# A nanobody against an XRE-family helix-turn-helix protein

How does a binder grip a surface on which oily patches, charges and bare backbone lie side by side? Our target, a transcriptional regulator with an XRE-family HTH domain from Hyphomicrobiales, poses that problem. Its site mixes a tryptophan, small residues and polar side chains, and any polar group that a binder covers must give up water and find another partner.

Target sequence: MKSLKDWREGKGWNTQRLAEELGLDERSGAGTVWRWETGRSRPDADVVAKIAEITGGAVTAHDMHLTRLAFLQVKSPSAGVAA

Starting nanobody (VHH): QVQLQESGGGLVQAGGSLRLSCTASGRTSSDYGIGWFRQAPGKDREFVAAILLSDGDTDNAGSVKGRFTISRDNAKNTVYLQMNSLKPEDTAVYYCAAVRDFYSTFPNEYRYWGQGTQVTVSS

Predicted starting complex, target first:
């Protein structure tokens, strides 16, 4: 299992390069990818499918879901189940 | 446009500490990622740490994790890099840089750059 950020950096790609591969807007695409990679937002199902395709299955829908959940737990530990 | 000014560099003995400052002026209505990069002679710029100004989210390079801490004081438009347990290999010119809406470990994603401040760690 590999986060999208780790996969992208392992390819030597900056954020804008992955945004281009996903067909995102040139001006805002890097920020959008960054928000997905950090879990600040979740990509829609069609983007998740494209991420899985681009990464050859290394980054799955479940991986993106876990990234989002991890952000929500860190952002609001008192609202989540904290240790 | 945004102008960045680093300060706080200098000469310090190994094991010592320094705090660098990066003060921003100009247009500040957008959210910014602020990154610190360093460049030793003959090497490429290397990512050190970054912070998103709006919520304080941070990332650190593995080589400095546990020793360097990035923080912000938005009221002063300033980002700090607290450098502890300094080693001679930390010797470099340190740059702060800014990009809108995110941060990155890649220098080529940053639009605005400071002039750099020299940090020299002696044995």
């Amino acid at each position: 299992m590999k986060s999208l950020k780790d996969w992208r950096e392992g390819k030597g790609w900056n954020t804008q390069r992955l945004a281009e591969e996903l067909g995102l807007d040139e001006r805002s695409g890097a920020g959008t990818v960054w928000r997905w990679e950090t879990g600040r937002s979740r990509p829609d199902a069609d983007v998740v499918a494209k991420i899985a395709e681009i990464t050859g299955g290394a980054v799955t829908a479940h991986d993106m879901h876990l990234t989002r959940l991890a952000f929500l737990q860190v952002k609001s530990p008192s609202a989540g189940v904290a240790a | 446009q945004v102008q960045l000014q680093e300060s706080g560099g200098g000469l310090v003995q190994a094991g010592g500490s320094l705090r660098l400052s990066c003060t921003a002026s100009g247009r500040t209505s957008s959210d910014y990622g602020i990154g610190w990069f360093r460049q030793a002679p003959g090497k490429d710029r290397e990512f050190v740490a970054a912070i998103l100004l709006s919520d304080g989210d941070t990332d650190n390079a593995g080589s400095v994790k546990g020793r360097f801490t990035i923080s912000r004081d938005n009221a002063k438009n300033t980002v700090y890099l607290q450098m502890n347990s300094l080693k001679p290999e930390d010797t470099a010119v340190y740059y702060c840089a800014a990009v809108r809406d995110f941060y990155s470990t890649f220098p080529n994603e940053y639009r605005y750059w400071g002039q750099g401040t020299q940090v020299t760690v002696s044995s």

Residues are numbered sequentially along each chain, without an antibody numbering scheme. All structures and binding changes here are computed predictions, not experimental observations.

The target presents K5, E9, T15, Q16, A30, G31 and W34 on helices, and G12, W13, N14 and R40 on loops. The nanobody's CDR2 reaches W34, R40 and K5, while CDR3 spreads from W34 to E9 and the G12–Q16 stretch. Every swap is in the nanobody, and each mutant is compared with its parent, the best design so far.

## W34 and the G12–N14 loop

For L52->V/T105->S, the predicted effect on binding is favorable. V52 in CDR2 packs against the target's W34 as leucine did, and S105 in CDR3 keeps threonine's hydrogen bond to the target's E9. Each side chain thus does the same job with one carbon fewer, although the binder's Y103 loses a backbone hydrogen bond to W34. The fit may be less crowded, but this pair cannot show which swap helps. The mutant becomes the parent.

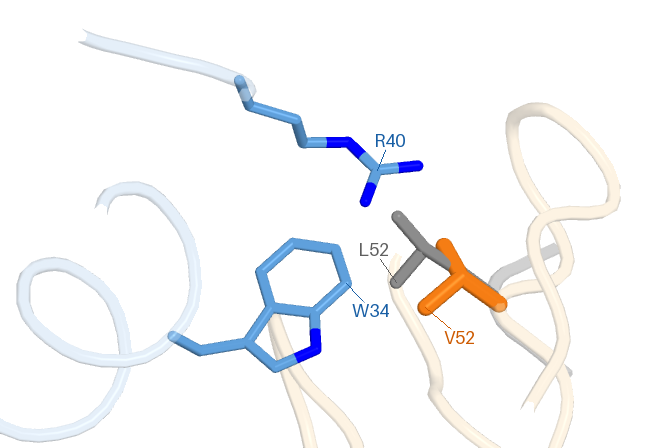
L52->V beside target W34 and R40, with the old side chain in gray, the new one in orange and target residues in blue. These views use one predicted model apiece and draw its polar contacts as dashes; the text goes by what most predictions agree on, which may be fewer bonds.

In terms of predicted binding, D57->Y/F106->W is a long step backward. In the parent, D57 of CDR2 forms a salt bridge with the target's R40, and F106 of CDR3 lies against the target's G12, W13 and N14. Both replacements are bulkier and may not fit. The mutant cannot be placed reliably on the target, so its contacts are unknown.

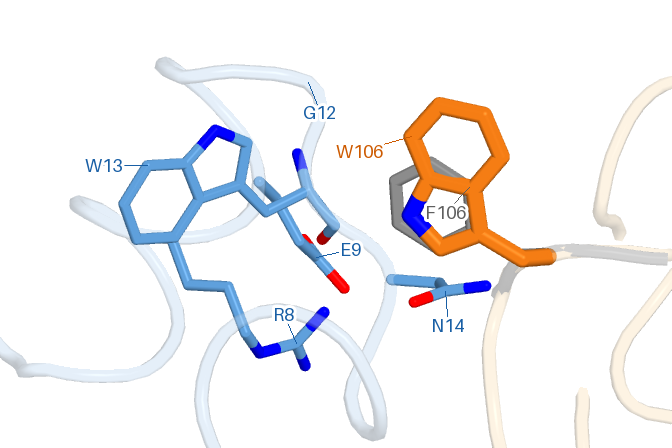
F106->W, overlaid on the parent's pose, with target R8, E9, G12, W13 and N14.

With the parent as baseline, F102->Y/S104->T sharply lowers predicted affinity. The binder's F102 rests on target A30, G31 and W34, while its S104 only grazes T15. Adding a hydroxyl to the ring and a methyl to the serine seems modest, yet no dependable pose emerges. The hydroxyl may lack a partner on this largely nonpolar patch, or the methyl may crowd CDR3.

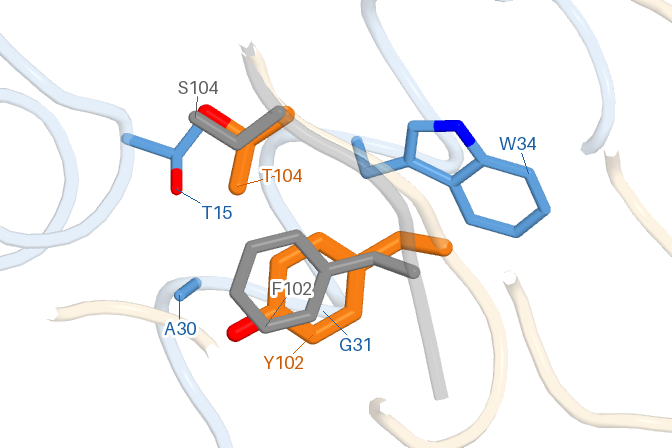
F102->Y/S104->T with target T15, A30, G31 and W34.

The computed verdict on F106->L/N108->D is a heavy loss. Leucine keeps position 106 hydrophobic but gives up the flat ring that covers the target's G12–N14 loop. Aspartate keeps the shape of N108, in CDR3, but lacks the amide NH2, which may serve in the hydrogen bond to target N14. The binding mode becomes uncertain, and either swap could be responsible.

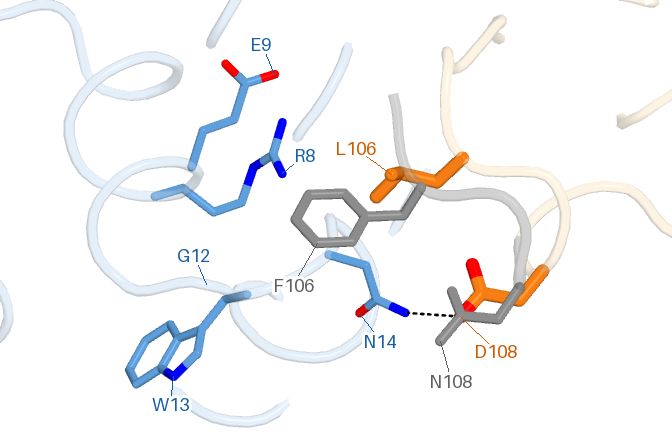
F106->L/N108->D with target R8, E9, G12, W13 and N14.

## The R40 edge and the N14–Q16 stretch

The model estimates that V52->L/D57->A leaves binding about unchanged. L52 touches the target's W34 just as valine does. A57 gives up the salt bridge and packing with target R40 and leans on W34 instead. Either both swaps matter little or their effects cancel. The parent stays, with V52 and D57.

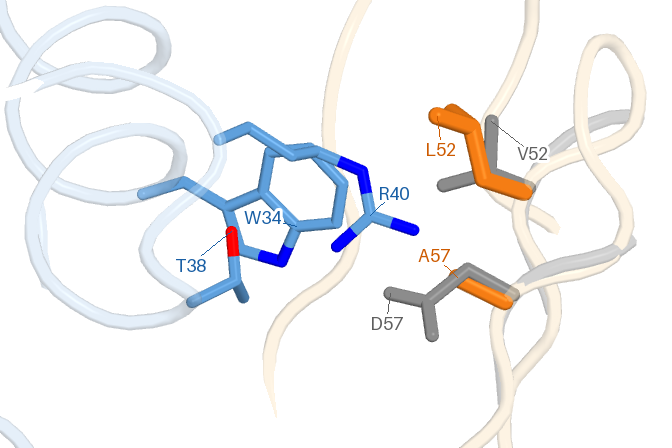
V52->L/D57->A with target W34, T38 and R40.

Carrying N108->T/E109->A, the modelled complex appears far less stable than the parent's. In the parent, E109 of CDR3 packs against target N14 and T15 and hydrogen-bonds to the T15 side chain and the backbones of T15 and Q16. Backbone NH groups at the start of a helix are natural partners for a carboxylate, and alanine offers them nothing. Threonine at 108 may also fall short of N14. With no trustworthy pose, both explanations remain inferences.

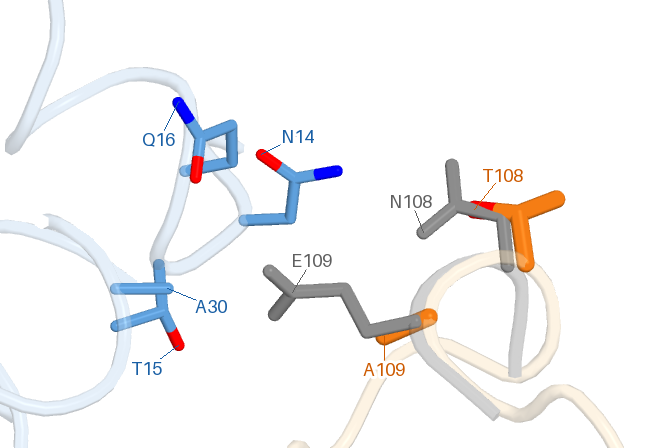
N108->T/E109->A, overlaid on the parent's pose, with target N14, T15, Q16 and A30.

For T28->I/N108->E, the predicted call is favorable. Position 28, in CDR1, has no steady contact with the target before or after. E108 retains the hydrogen bond to target N14, and the binder's F102 gains a contact with T15. Glutamate's longer reach may let CDR3 settle more comfortably, though an indirect effect of I28 cannot be excluded. Both swaps pass into the new parent.

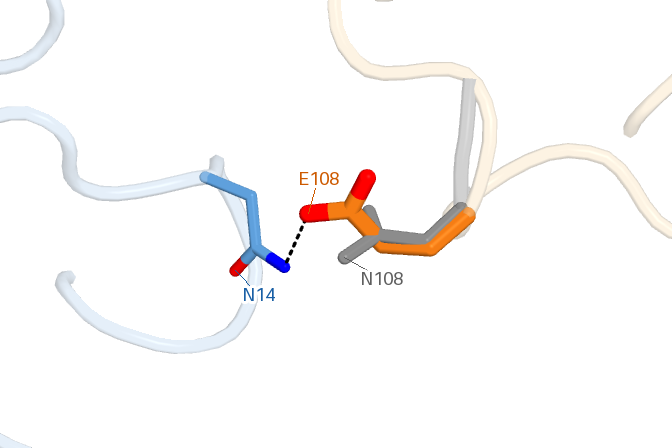
N108->E with target N14.

For predicted binding, Y103->W/E109->K is a major setback. The binder's Y103 packs on target W34, and tryptophan would need more room there. Lysine at 109 replaces a hydrogen-bond acceptor with a positively charged donor, a poor match for the backbone NH groups of target T15 and Q16. That mismatch is a plausible cause, but the pose is unresolved and two things change at once.

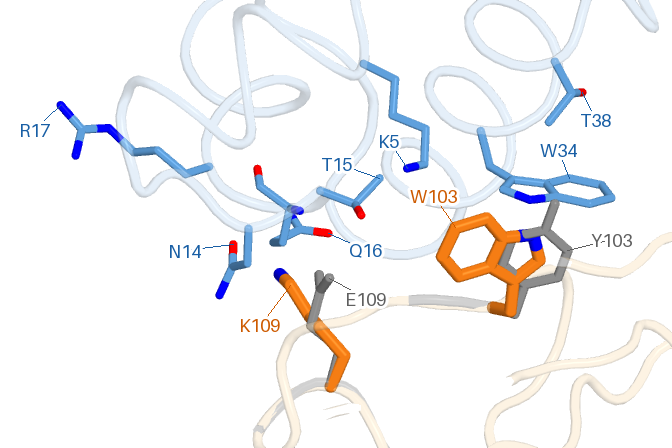
Y103->W/E109->K, overlaid on the parent's pose, with target K5, N14, T15, Q16, R17, W34 and T38.

Relative to the parent, V52->L alone lowers predicted affinity. Leucine still packs on the target's W34, but the binder's F102 loses its contact with T15. Since F102 also leans on W34, the larger side chain may nudge this shared cluster out of place. This single swap supports keeping valine, and suggests that D57->A may have offset a cost of leucine earlier.

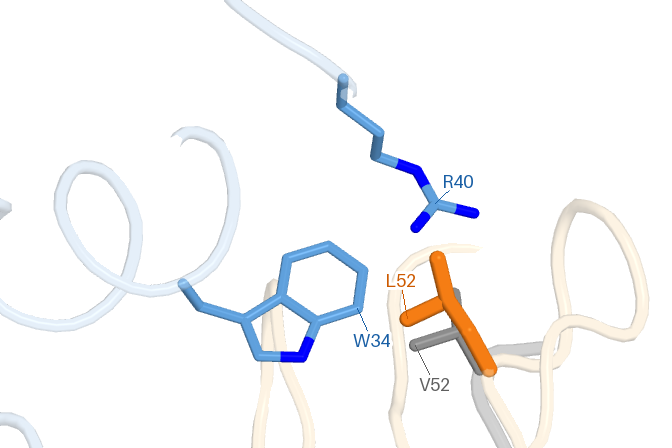
V52->L with target W34 and R40.

## K5, E9 and the target's loops

On D59->A/F106->H, the computed verdict is a large loss. A59 in CDR2 no longer holds any steady contact, giving up a salt bridge to target K5 while also removing a negative charge from near target E9. H106 hydrogen-bonds to E9 and the W13 backbone and still packs on N14, but loses phenylalanine's packing on G12 and W13. The new hydrogen bonds apparently do not repay the combined losses.

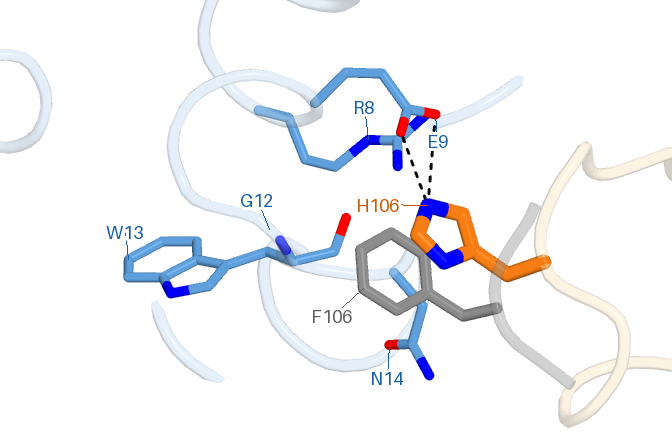
F106->H with target R8, E9, G12, W13 and N14.

The model estimates that D57->G strengthens binding. Aspartate packs and pairs with the target's R40, whereas glycine scarcely reaches it, so the contacts do not explain the gain. The binder's D55 already pairs with R40, and a second carboxylate may cost more in desolvation and repulsion than it returns. Glycine may also relax the CDR2 turn. The idea of a dispensable salt bridge fits the earlier alanine result too. G57 joins the parent.

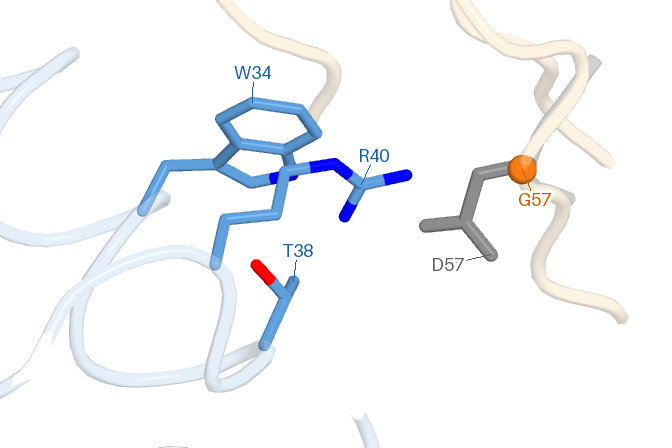
D57->G with target W34, T38 and R40.

With D101->E/F106->H, the modelled complex looks much less stable. D101 in CDR3 only brushes target G31, W34 and R35, and glutamate brushes just the latter two. H106 again bonds to target E9 and packs on N14 while losing the packing on G12 and W13. The same loss now accompanies two different partner swaps, which points toward histidine without isolating it.

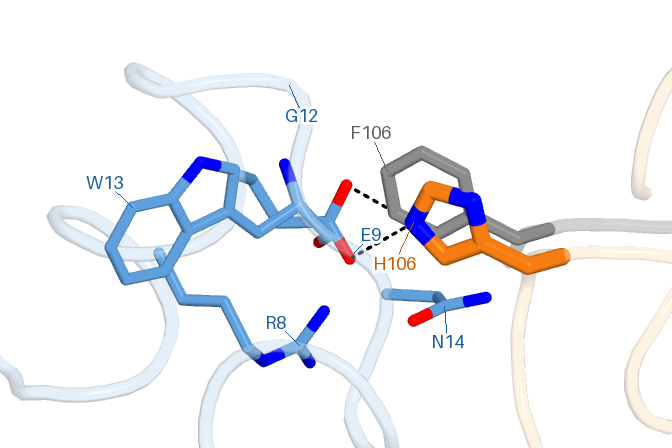
F106->H with target R8, E9, G12, W13 and N14.

## CDR3 along T15 and W34

The predicted effect of S104->R/E109->Q is strongly unfavorable, and no reliable pose is found. Arginine puts a long, charged chain where serine just skims the target's T15. Glutamine preserves the length of E109, but turns one of its two accepting oxygens into a donating NH2. That could disrupt the hydrogen bonds to target T15 and Q16, although crowding at 104 might be enough by itself.

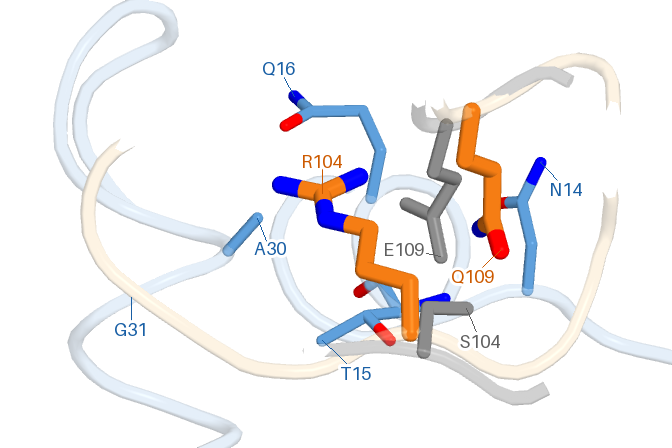
S104->R/E109->Q, overlaid on the parent's pose, with target N14, T15, Q16, A30 and G31.

In predicted binding, Y103->E/E109->V falls far behind the parent. Glutamate replaces the ring lying on target W34 with a charge that prefers water. Valine at 109 might still pack, but its side chain cannot hydrogen-bond to target T15 or Q16. Both positions thus receive chemistry that seems ill matched, and the model cannot settle on a bound arrangement.

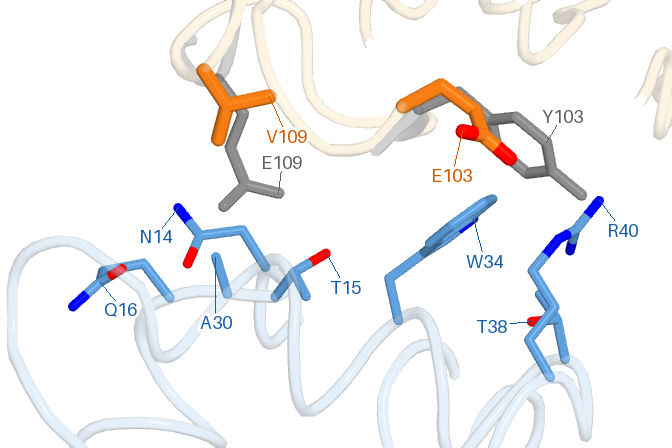
Y103->E/E109->V, overlaid on the parent's pose, with target N14, T15, Q16, A30, W34, T38 and R40.

Against the parent's baseline, F102->R/S104->G greatly reduces predicted affinity. R102 still packs on target A30, G31 and W34 and adds a hydrogen bond to T15, while G104 loses serine's faint touch there. Meanwhile the binder's E109 loses its packing on T15 and its bond to the Q16 backbone. Arginine may intrude on that network, or glycine may loosen the loop. A swap has to be judged by its neighbors' contacts as well as its own.

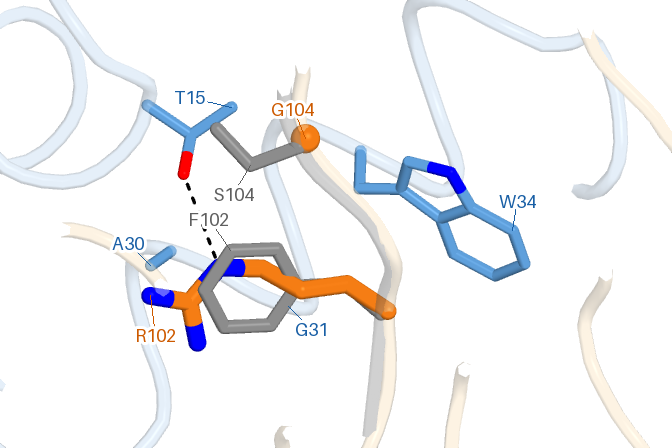
F102->R/S104->G with target T15, A30, G31 and W34.

## The polar partners E9, N14 and R40

For G57->W/E108->M, the computed verdict is a severe loss, with the binder's placement left in doubt. Tryptophan puts the largest side chain where glycine only skirts the target's R40, and methionine removes the carboxylate that bonds to target N14. As with tyrosine earlier, a large ring at 57 accompanies a poor prediction, but neither ring is tested alone.

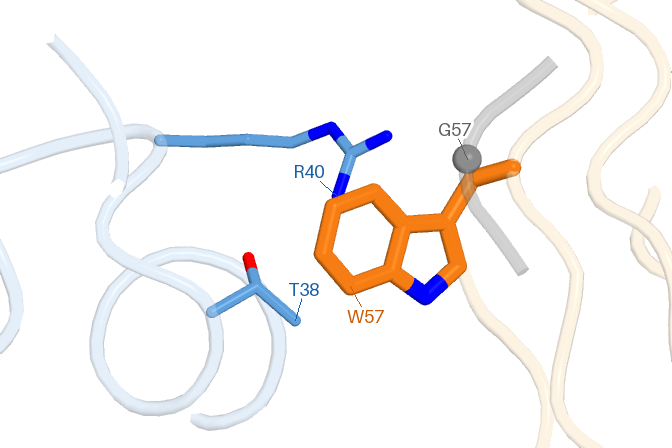
G57->W with target T38 and R40.

The model estimates that S105->R/F106->H weakens binding greatly. Arginine might seem a good partner for the target's E9, to which S105 hydrogen-bonds, but it is far longer, and the target's own K5 and R8 are nearby. Histidine again replaces the phenyl ring on the G12–N14 loop. No credible pose results, so arginine's own effect remains unknown.

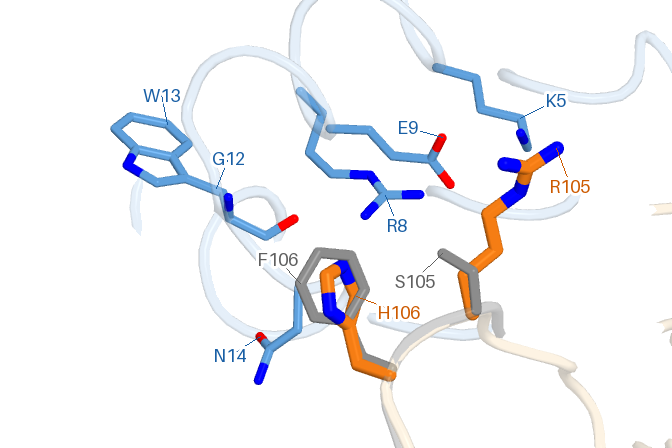
S105->R/F106->H, overlaid on the parent's pose, with target K5, R8, E9, G12, W13 and N14.

Carrying F106->N alone, the modelled complex appears far less stable and has no well-defined pose. Here the cost belongs to one position. A small polar amide presumably cannot replace the broad contact that phenylalanine makes with target G12, W13 and N14. Together with the paired tryptophan, leucine and histidine mutants, this suggests that the loop suits a flat, nonpolar ring of about phenylalanine's size.

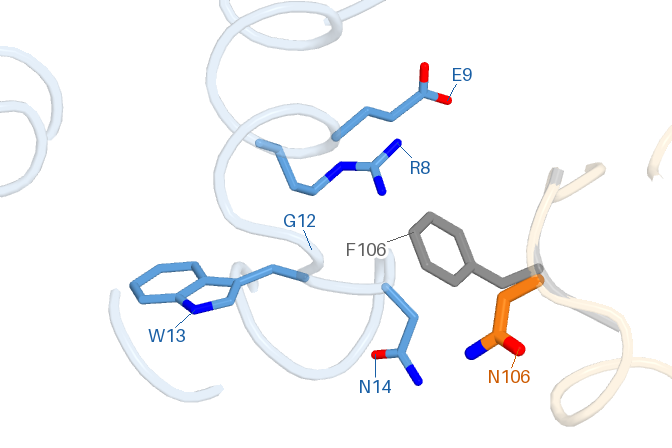
F106->N, overlaid on the parent's pose, with target R8, E9, G12, W13 and N14.

For D55->R, the predicted call is strongly unfavorable. D55 in CDR2 forms the parent's only salt bridge to the target's R40, and arginine would turn that attraction into repulsion. The mutant has no dependable pose in which to confirm this. The swap also adds bulk, and it does not tell us how a neutral residue would fare.

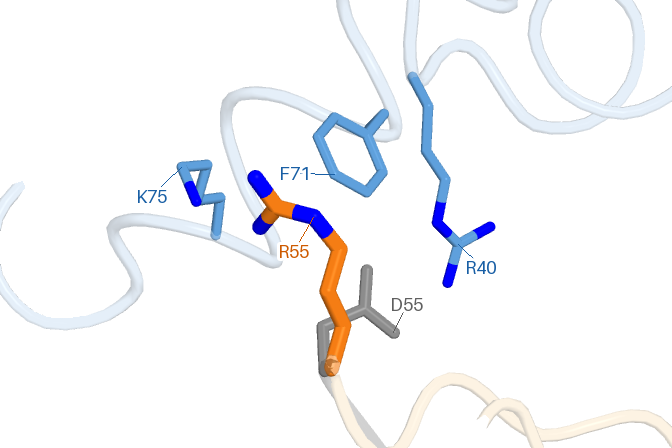
D55->R, overlaid on the parent's pose, with target R40, F71 and K75.

## What this target asks of a binder

The best design carries T28->I/L52->V/D57->G/T105->S/N108->E. It is predicted to bind far better than the starting nanobody, with a confidently modelled interface.

Final sequence: QVQLQESGGGLVQAGGSLRLSCTASGRISSDYGIGWFRQAPGKDREFVAAIVLSDGGTDNAGSVKGRFTISRDNAKNTVYLQMNSLKPEDTAVYYCAAVRDFYSSFPEEYRYWGQGTQVTVSS

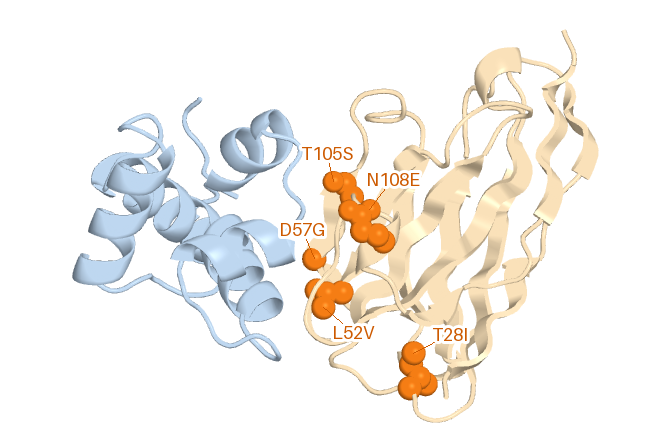
The whole final complex, with the target in pale blue, the binder in pale orange and side chains that differ from the start as orange spheres.

The predictions favor close-fitting packing on two target patches. Around A30, G31 and W34, the binder uses the rings of F102 and Y103 and a compact valine at 52, which is preferred to leucine. Over the G12–N14 loop it uses phenylalanine at 106, where no tested replacement appears in a competitive mutant.

Around that packing, the predictions favor well-placed polar partners. Binder E109 meets target T15 and Q16, E108 bonds to N14, a small hydroxyl at 105 reaches E9, and D55 and D59 pair with R40 and K5. Beside D55, glycine at 57 is preferred to a second carboxylate. The evidence is most direct at 52, 55, 57 and 106, where swaps are tested singly, and rests on paired swaps elsewhere.

The predictions argue against a positive charge facing R40 and a polar replacement for F106. More tentatively, they advise against giving up the carboxylate at 109, changing the rings at 102 and 103, or adding bulky side chains at 57, 104 and 105.